User: What chemical problem does this site on the fungal DUF967 domain protein pose for a minibinder?

Advisor: It sets an aromatic tryptophan ring among lysines, acidic side chains and glycine-containing loops, so a binder must pack against it while satisfying charges of both signs. The structures and outcomes discussed here are a model's computed view of the interface, not laboratory measurements.

User: The target is: MSSATFKPVAKSPTDLDEILRIEESLVVPHFTTSDAFDLGLLLQTRLADASKPALISIVAPSGLAAPLSPTRTLFQCSARAGVSPDNEVWVARKAQTVFRFGVSSWYMGQKLKGDEKLFAAKFGLSPTDASKYAIHGGAVPVRVKGVEAPVAVVIVSGLSQDEDNGVVVEVLQEWIKTA

The starting binder is: SEKKKELAEQLLEIAEKWNDMNQSEQYAAKDKADKILEEAAPENPDVKDAAEEILRGNPIDVEKLKEVIEELSQ

Modelled complex:
């Protein structure tokens, strides 16, 4: 049941240059585990009244301190009751796209017009390897000033992909203004 | 026929909700749509192919999909 109090998520841009401009502006001075916790709670609050449940995850690449896992989970929670195990699969797939390509999963989807077969062919991916990625919106890179690669990925899975992407960008933009 | 009209109505419901579905919902809806198209249009592969091409989009053109579905019930 949708909530009458839920603020609609603004439509995500579809122009590739505009998408990149926005993502390049999502730069913070630091991104600690405390920052990830605070950002995750802002997302939880923003999504608590959404019409569908959503899984929120913030992950970083594995470093030397986490040698047995490809990523480190910095924050994860459900925004509402009813999140399914599939949402965890989508979170992982969307995150992998950001880690490999350095752009949001929304950007990749718009660039390839949603064509997953074209994505696999373009990057020489077997069906097994292609299944590790997603080109659906909802995963957005976090950048720290002076660091060339994303240091973390913020992911939402559970709404439409346009909304999943849009809510992450919205909250990150507000975070940057007030943090 | 009455059966084709029922199948077309099911496809229209999917089409109207498509852009609001999450990824898992879209995969399930696509599987259902493929089965409906196979049952409703065994003699009309062009209609099936057109619907499938539209459903690969991001987002999809819901009005164009509805037009393709209406051809099914003709």
């Amino acid at each position: 049941m949708s909530s009458a109090t839920f603020k609609p998520v603004a439509k995500s841009p579809t122009d590739l240059d505009e998408i990149l401009r926005i993502e390049e502006s999502l730069v913070v001075p630091h991104f600690t585990t405390s920052d990830a916790f605070d950002l995750g709670l802002l997302l939880q609050t923003r999504l608590a009244d959404a019409s569908k449940p959503a899984l929120i995850s913030i992950v970083a690449p594995s470093g030397l301190a986490a040698p047995l896992s490809p990523t480190r989970t910095l924050f994860q929670c459900s925004a509402r009751a009813g999140v399914s195990p599939d949402n965890e699969v989508w979170v992982a797939r969307k995150a992998q796209t950001v880690f490999r390509f350095g752009v949001s999963s929304w950007y990749m989807g718009q660039k390839l017009k949603g064509d997953e077969k074209l994505f696999a062919a373009k990057f020489g991916l077997s069906p097994t390897d292609a299944s590790k990625y997603a080109i659906h919106g909802g995963a957005v890179p976090v950048r720290v000033k002076g660091v060339e690669a994303p240091v973390a990925v913020v992911i939402v899975s559970g709404l439409s992909q346009d909304e999943d992407n849009g809510v992450v960008v919205e909250v990150l933009q507000e975070w940057i203004k007030t943090a | 026929s009455e059966k084709k009209k029922e199948l077309a109505e099911q496809l229209l419901e999917i089409a109207e909700k498509w852009n609001d579905m999450n990824q898992s919902e879209q995969y399930a809806a696509k599987d259902k749509a493929d089965k409906i198209l196979e049952e409703a249009a065994p003699e009309n592969p062009d209609v099936k192919d057109a619907a499938e091409e539209i459903l690969r989009g991001n987002p999809i053109d819901v009005e164009k999909l509805k037009e393709v579905i209406e051809e099914l019930s003709q």

How does the binder fare with methionine 21 to aspartate, tyrosine 27 to glutamate and asparagine 58 to histidine?

Advisor: It ranks far lower than the start, with no reliable pose. Originally, binder Met21 grazes the target, Tyr27 lies against target Trp90 and hydrogen-bonds to target Glu116, and binder Asn58 hydrogen-bonds to target Gln161. An acid near Glu116 might be repelled, but the substitutions cannot be separated.

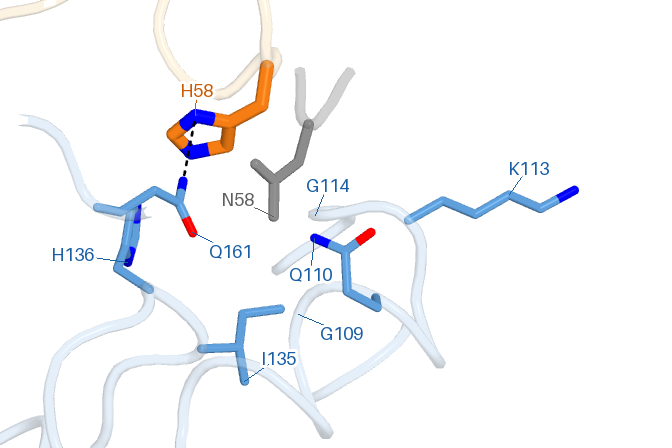
Asparagine 58 to histidine near target His136 and Gln161, with the old side chain gray, the new one orange and target residues blue. Each close-up shows one of several predicted models, with close polar atoms joined by dashes; the description keeps to bonds found in a majority of the models.

User: What about methionine 21 to valine, asparagine 22 to histidine and tyrosine 27 to asparagine?

Advisor: This mutant is predicted to be strongly deleterious and has no dependable placement. Binder Asn22, in the loop before helix 2, normally nestles against target Gly158 and hydrogen-bonds to its backbone. A ring may fit poorly there, while shortening binder residue 27 could uncover target Trp90.

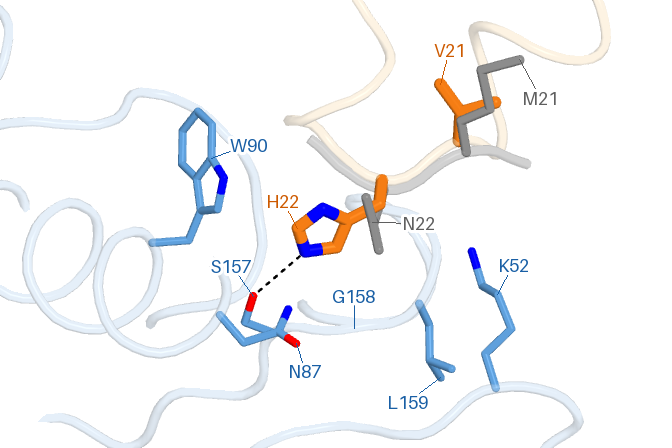
Asparagine 22 to histidine and methionine 21 to valine, with target Lys52, Gly158 and Leu159.

User: And asparagine 22 to histidine with glutamate 25 to tryptophan?

Advisor: The pair ranks much lower, leaving the pose uncertain. Besides altering the contact with target Gly158, it removes the charge that binder Glu25, on helix 2, uses for a salt bridge with target Lys52.

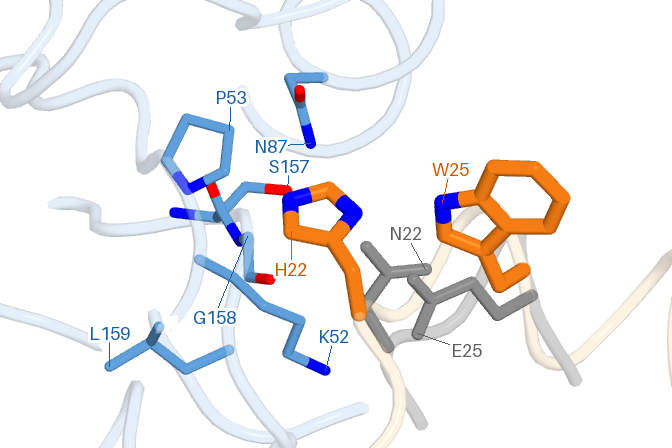
Asparagine 22 to histidine and glutamate 25 to tryptophan, overlaid on the earlier pose beside target Lys52 and Gly158.

User: What happens with tyrosine 27 to phenylalanine and asparagine 58 to arginine?

Advisor: A large drop in rank follows, and no trustworthy arrangement emerges. Phenylalanine lacks the hydroxyl that bonds to target Glu116. Arginine replaces the partner of target Gln161 with a long cation near target Lys113. Either could matter.

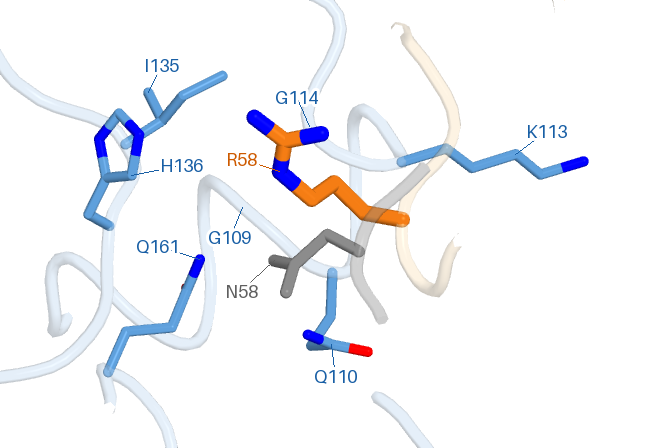
Asparagine 58 to arginine, with target Lys113, His136 and Gln161.

User: Suppose tyrosine 27 to phenylalanine comes with glutamine 23 to phenylalanine?

Advisor: That is predicted to be highly deleterious, with the docking unresolved. Binder Gln23, on helix 2, rests against target Trp90 and His136 and hydrogen-bonds to target Lys94. Phenylalanine cannot make that bond, so greasier side chains may leave polar partners unsatisfied.

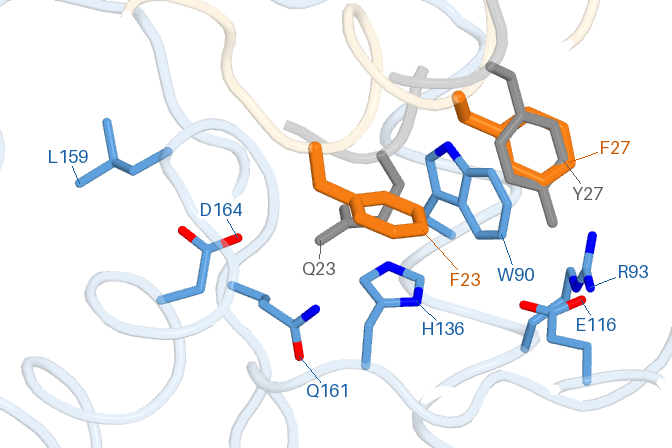
Glutamine 23 to phenylalanine and tyrosine 27 to phenylalanine, with target Trp90, Glu116 and His136.

User: How about aspartate 20 to tyrosine, serine 24 to phenylalanine and glutamate 25 to alanine?

Advisor: The mutant ranks far lower and finds no convincing pose. Binder Asp20 bonds to target Lys52 through its backbone, which tyrosine could in principle preserve. However, Ala25 cannot form the salt bridge, and Phe24 lacks the hydroxyl that bonds to target Asp86 and Trp90.

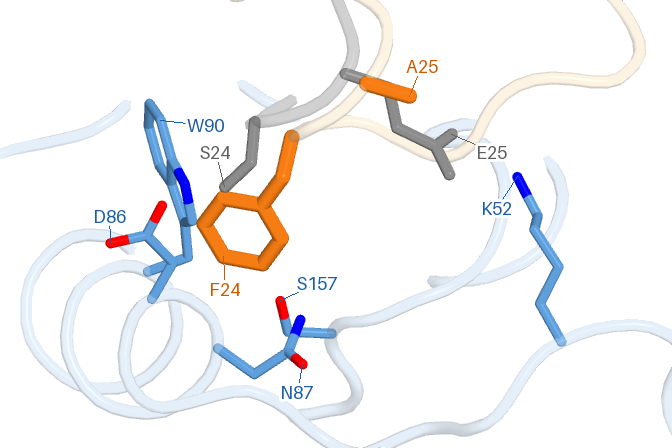
Serine 24 to phenylalanine and glutamate 25 to alanine, overlaid on the earlier pose near target Lys52, Asp86 and Trp90.

User: What do glutamine 23 to aspartate and glutamine 26 to glutamate do?

Advisor: They are predicted to be beneficial, making this the best design so far. Binder Asp23 keeps the packing, forms a salt bridge with target Lys94 and hydrogen-bonds to target His136 and Ser157. Binder residue 26, previously unengaged, now touches target His136 and bonds to target Gln161. These gains apparently outweigh Asp23's closeness to target Asp164 and the lost hydrogen bonds to target Gly158 and Asp86.

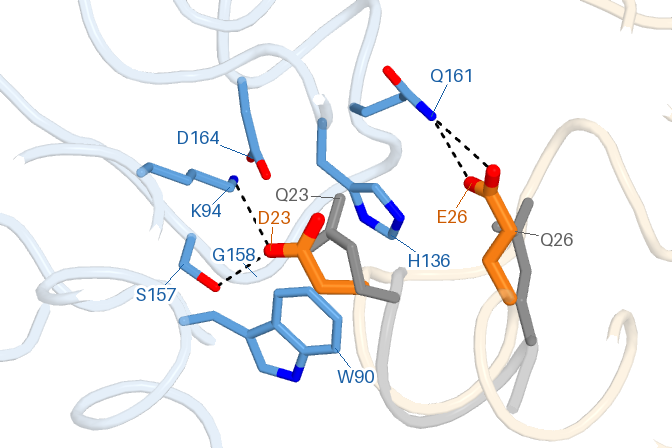
Glutamine 23 to aspartate and glutamine 26 to glutamate, with target Lys94, His136, Ser157 and Gln161.

User: Building on that, what about serine 24 to lysine and proline 59 to leucine?

Advisor: This ranks far below the best design so far. Binder Lys24 gives up the hydrogen bond to target Trp90 and only brushes target Asp86, while binder Asp23 loses its bonds to target His136 and Ser157. Loop residue Leu59 gains packing against target Gln110, Lys113 and Gly114, and binder Asn22 and Asn58 bond to the target backbone, but that seems insufficient.

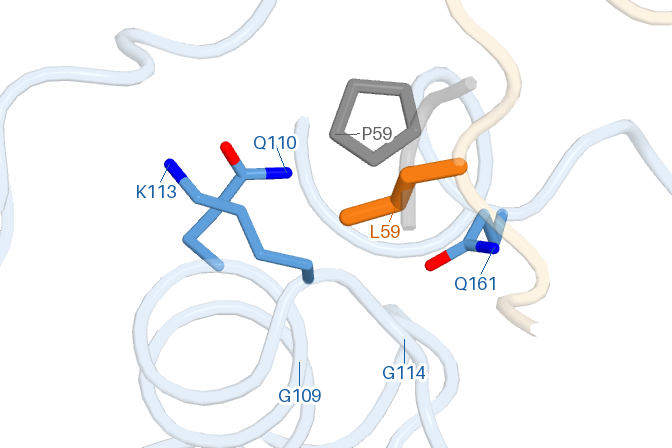
Proline 59 to leucine near target Gln110, Lys113 and Gly114, with the old binder overlaid on the new pose.

User: And glutamate 26 to lysine with arginine 56 to leucine?

Advisor: The prediction is strongly deleterious, without a credible pose. Reversing binder residue 26's charge may disrupt its contacts with target His136 and Gln161. On helix 3, leucine also removes a positive charge that sits against target Asp115.

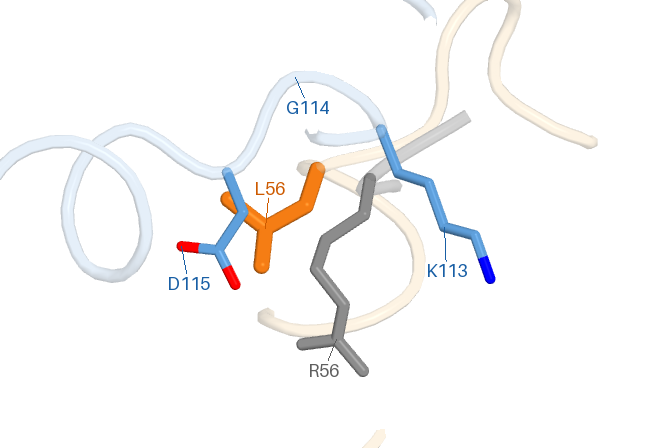
Arginine 56 to leucine, with target Lys113, Gly114 and Asp115.

User: What comes of tyrosine 27 to glutamine, proline 42 to lysine and glycine 57 to serine?

Advisor: The mutant ranks higher and becomes the best design so far. Binder Gln27 still lies against target Trp90, so that contact needs no aromatic ring. Binder residue 42 stays off the interface, and 57 still skims target Lys113. Binder Arg56 gains a salt bridge with target Asp115, which may help, though Asp23 stops packing against target His136. No single substitution can be credited.

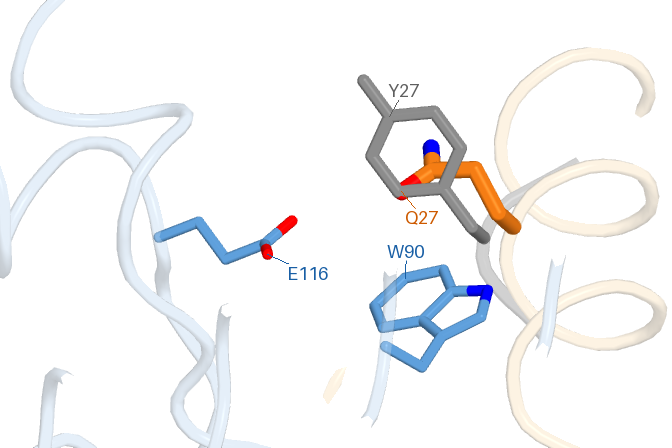
Tyrosine 27 to glutamine, with target Trp90 and Glu116.

User: How do aspartate 34 to glutamate and aspartate 46 to lysine fare?

Advisor: They are predicted to be deleterious. Neither position, on helices 2 and 3, holds a steady target contact, so the effect is presumably indirect. Binder Gln27 leaves target Trp90, and binder Asn58 trades contacts with target Trp106 and Gln110 for a backbone bond to target Gly114.

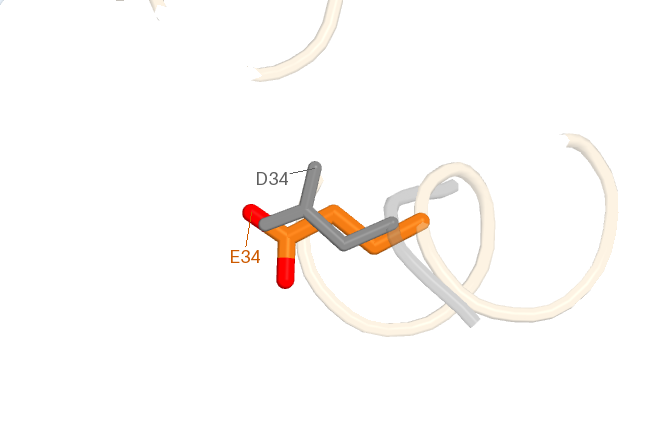
Aspartate 34 to glutamate, with no target residue near enough to draw.

User: What about serine 57 to glutamate and asparagine 58 to aspartate?

Advisor: Together they rank lower. Binder Glu57 still only skims target Lys113, forming no salt bridge. Binder Asp58 keeps its packing against target Trp106 and Gln161, and swaps a backbone bond to target Gln110 for a bond to Gln161. These small shifts do not clearly explain the decline.

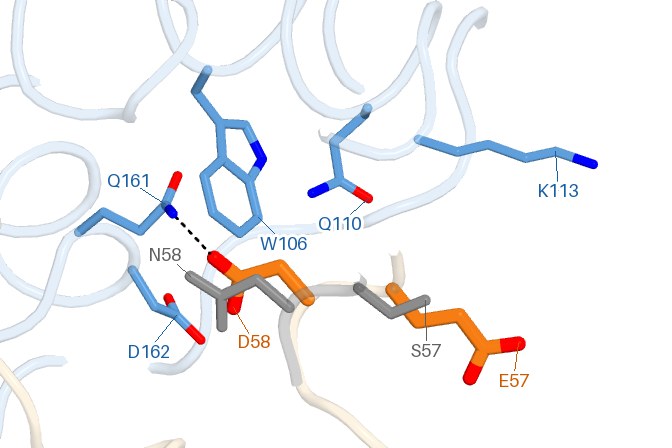
Serine 57 to glutamate and asparagine 58 to aspartate, with target Trp106, Gln110, Lys113 and Gln161.

User: And asparagine 22 to glutamine, aspartate 23 to asparagine and glutamate 25 to arginine?

Advisor: That combination ranks much lower, with no secure placement. It lengthens the side chain against target Gly158 and removes the acids paired with target Lys94 and Lys52, the latter plausibly repelling binder Arg25.

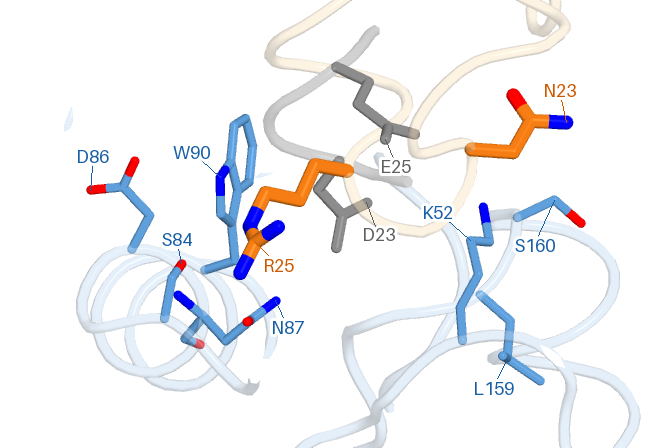
Aspartate 23 to asparagine and glutamate 25 to arginine, overlaid on the earlier pose near target Lys52, Asp86 and Trp90.

User: What follows from asparagine 22 to phenylalanine and serine 24 to valine?

Advisor: A strongly deleterious prediction, with the pose in doubt. Phenylalanine may crowd target Gly158, and valine cannot hydrogen-bond to target Trp90 as serine does.

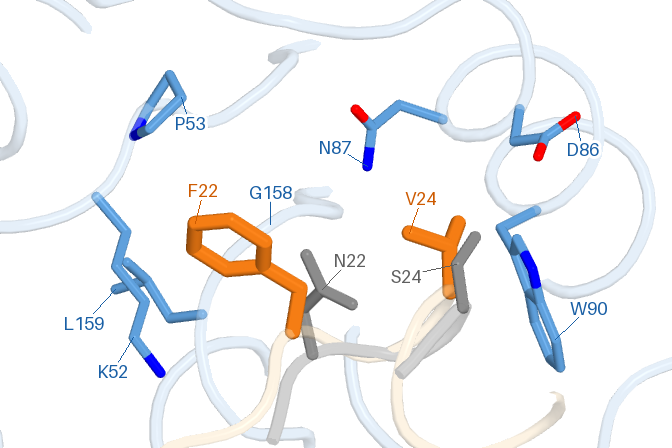
Asparagine 22 to phenylalanine and serine 24 to valine, with target Asp86, Trp90 and Gly158.

User: How about asparagine 19 to alanine with serine 24 to lysine?

Advisor: This mutant ranks far lower and lacks a reliable pose. Binder Asn19, on helix 1, only grazes target Ser160, so suspicion falls on replacing the compact serine bonded to target Trp90, though neither substitution is isolated.

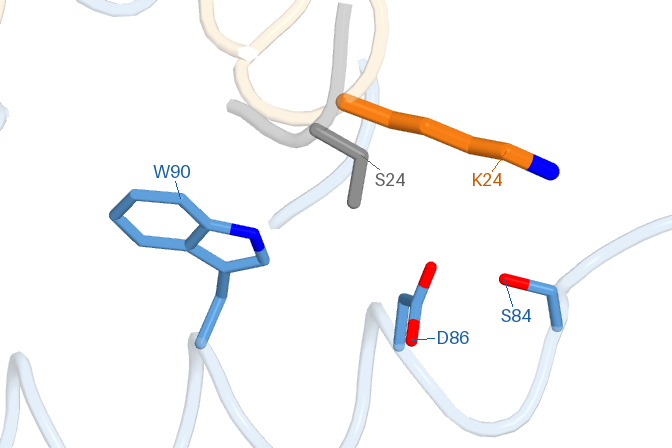
Serine 24 to lysine, with target Ser84, Asp86 and Trp90.

User: What about aspartate 34 to glutamate with proline 59 to valine?

Advisor: The pair is predicted to be beneficial and is carried forward. Binder Glu34 stays off the interface, while Val59 settles against target Gly114 and Asp115, where proline had no steady contact. Binder Asn58 leaves target Trp106, bonds to target Asp115 and touches target Lys117, as binder Arg56 lets go of Asp115. This loop rearrangement plausibly explains the gain, though Glu34 may contribute.

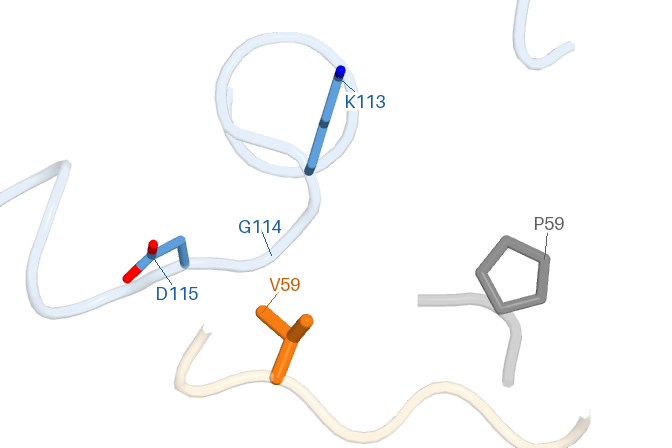
Proline 59 to valine near target Lys113, Gly114 and Asp115, with the old binder overlaid on the new pose.

User: Which design is best overall?

Advisor: That last mutant, which ranks far above the start and has a confidently predicted interface. It carries Asp23, Glu26, Gln27, Glu34, Lys42, Ser57 and Val59.

Its sequence is: SEKKKELAEQLLEIAEKWNDMNDSEEQAAKDKAEKILEEAAKENPDVKDAAEEILRSNVIDVEKLKEVIEELSQ

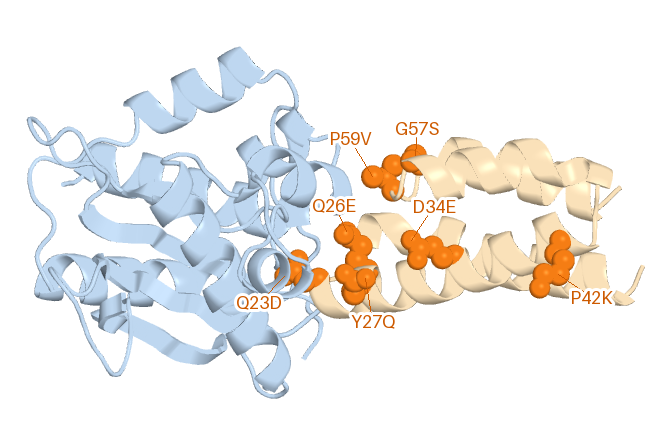
The final complex, with the target pale blue, the binder pale orange and side chains that differ from the start as orange spheres.

User: What does this target want from a binder?

Advisor: The predictions favor a polar face on binder helix 2. Acids at 23 and 25 pair with target Lys94 and Lys52, serine at 24 bonds to target Trp90, glutamine at 27 covers that ring, and glutamate at 26 reaches target Gln161. Binder Asn22 fits against target Gly158. In the later loop, the predictions favor asparagine at 58 and valine at 59 beside target Asp115.

They disfavor larger side chains at binder positions 22 and 24, losing the acid at 25, and reversing the charge at 26. Since the substitutions all come in groups, these preferences are inferences, and actual binding remains unknown.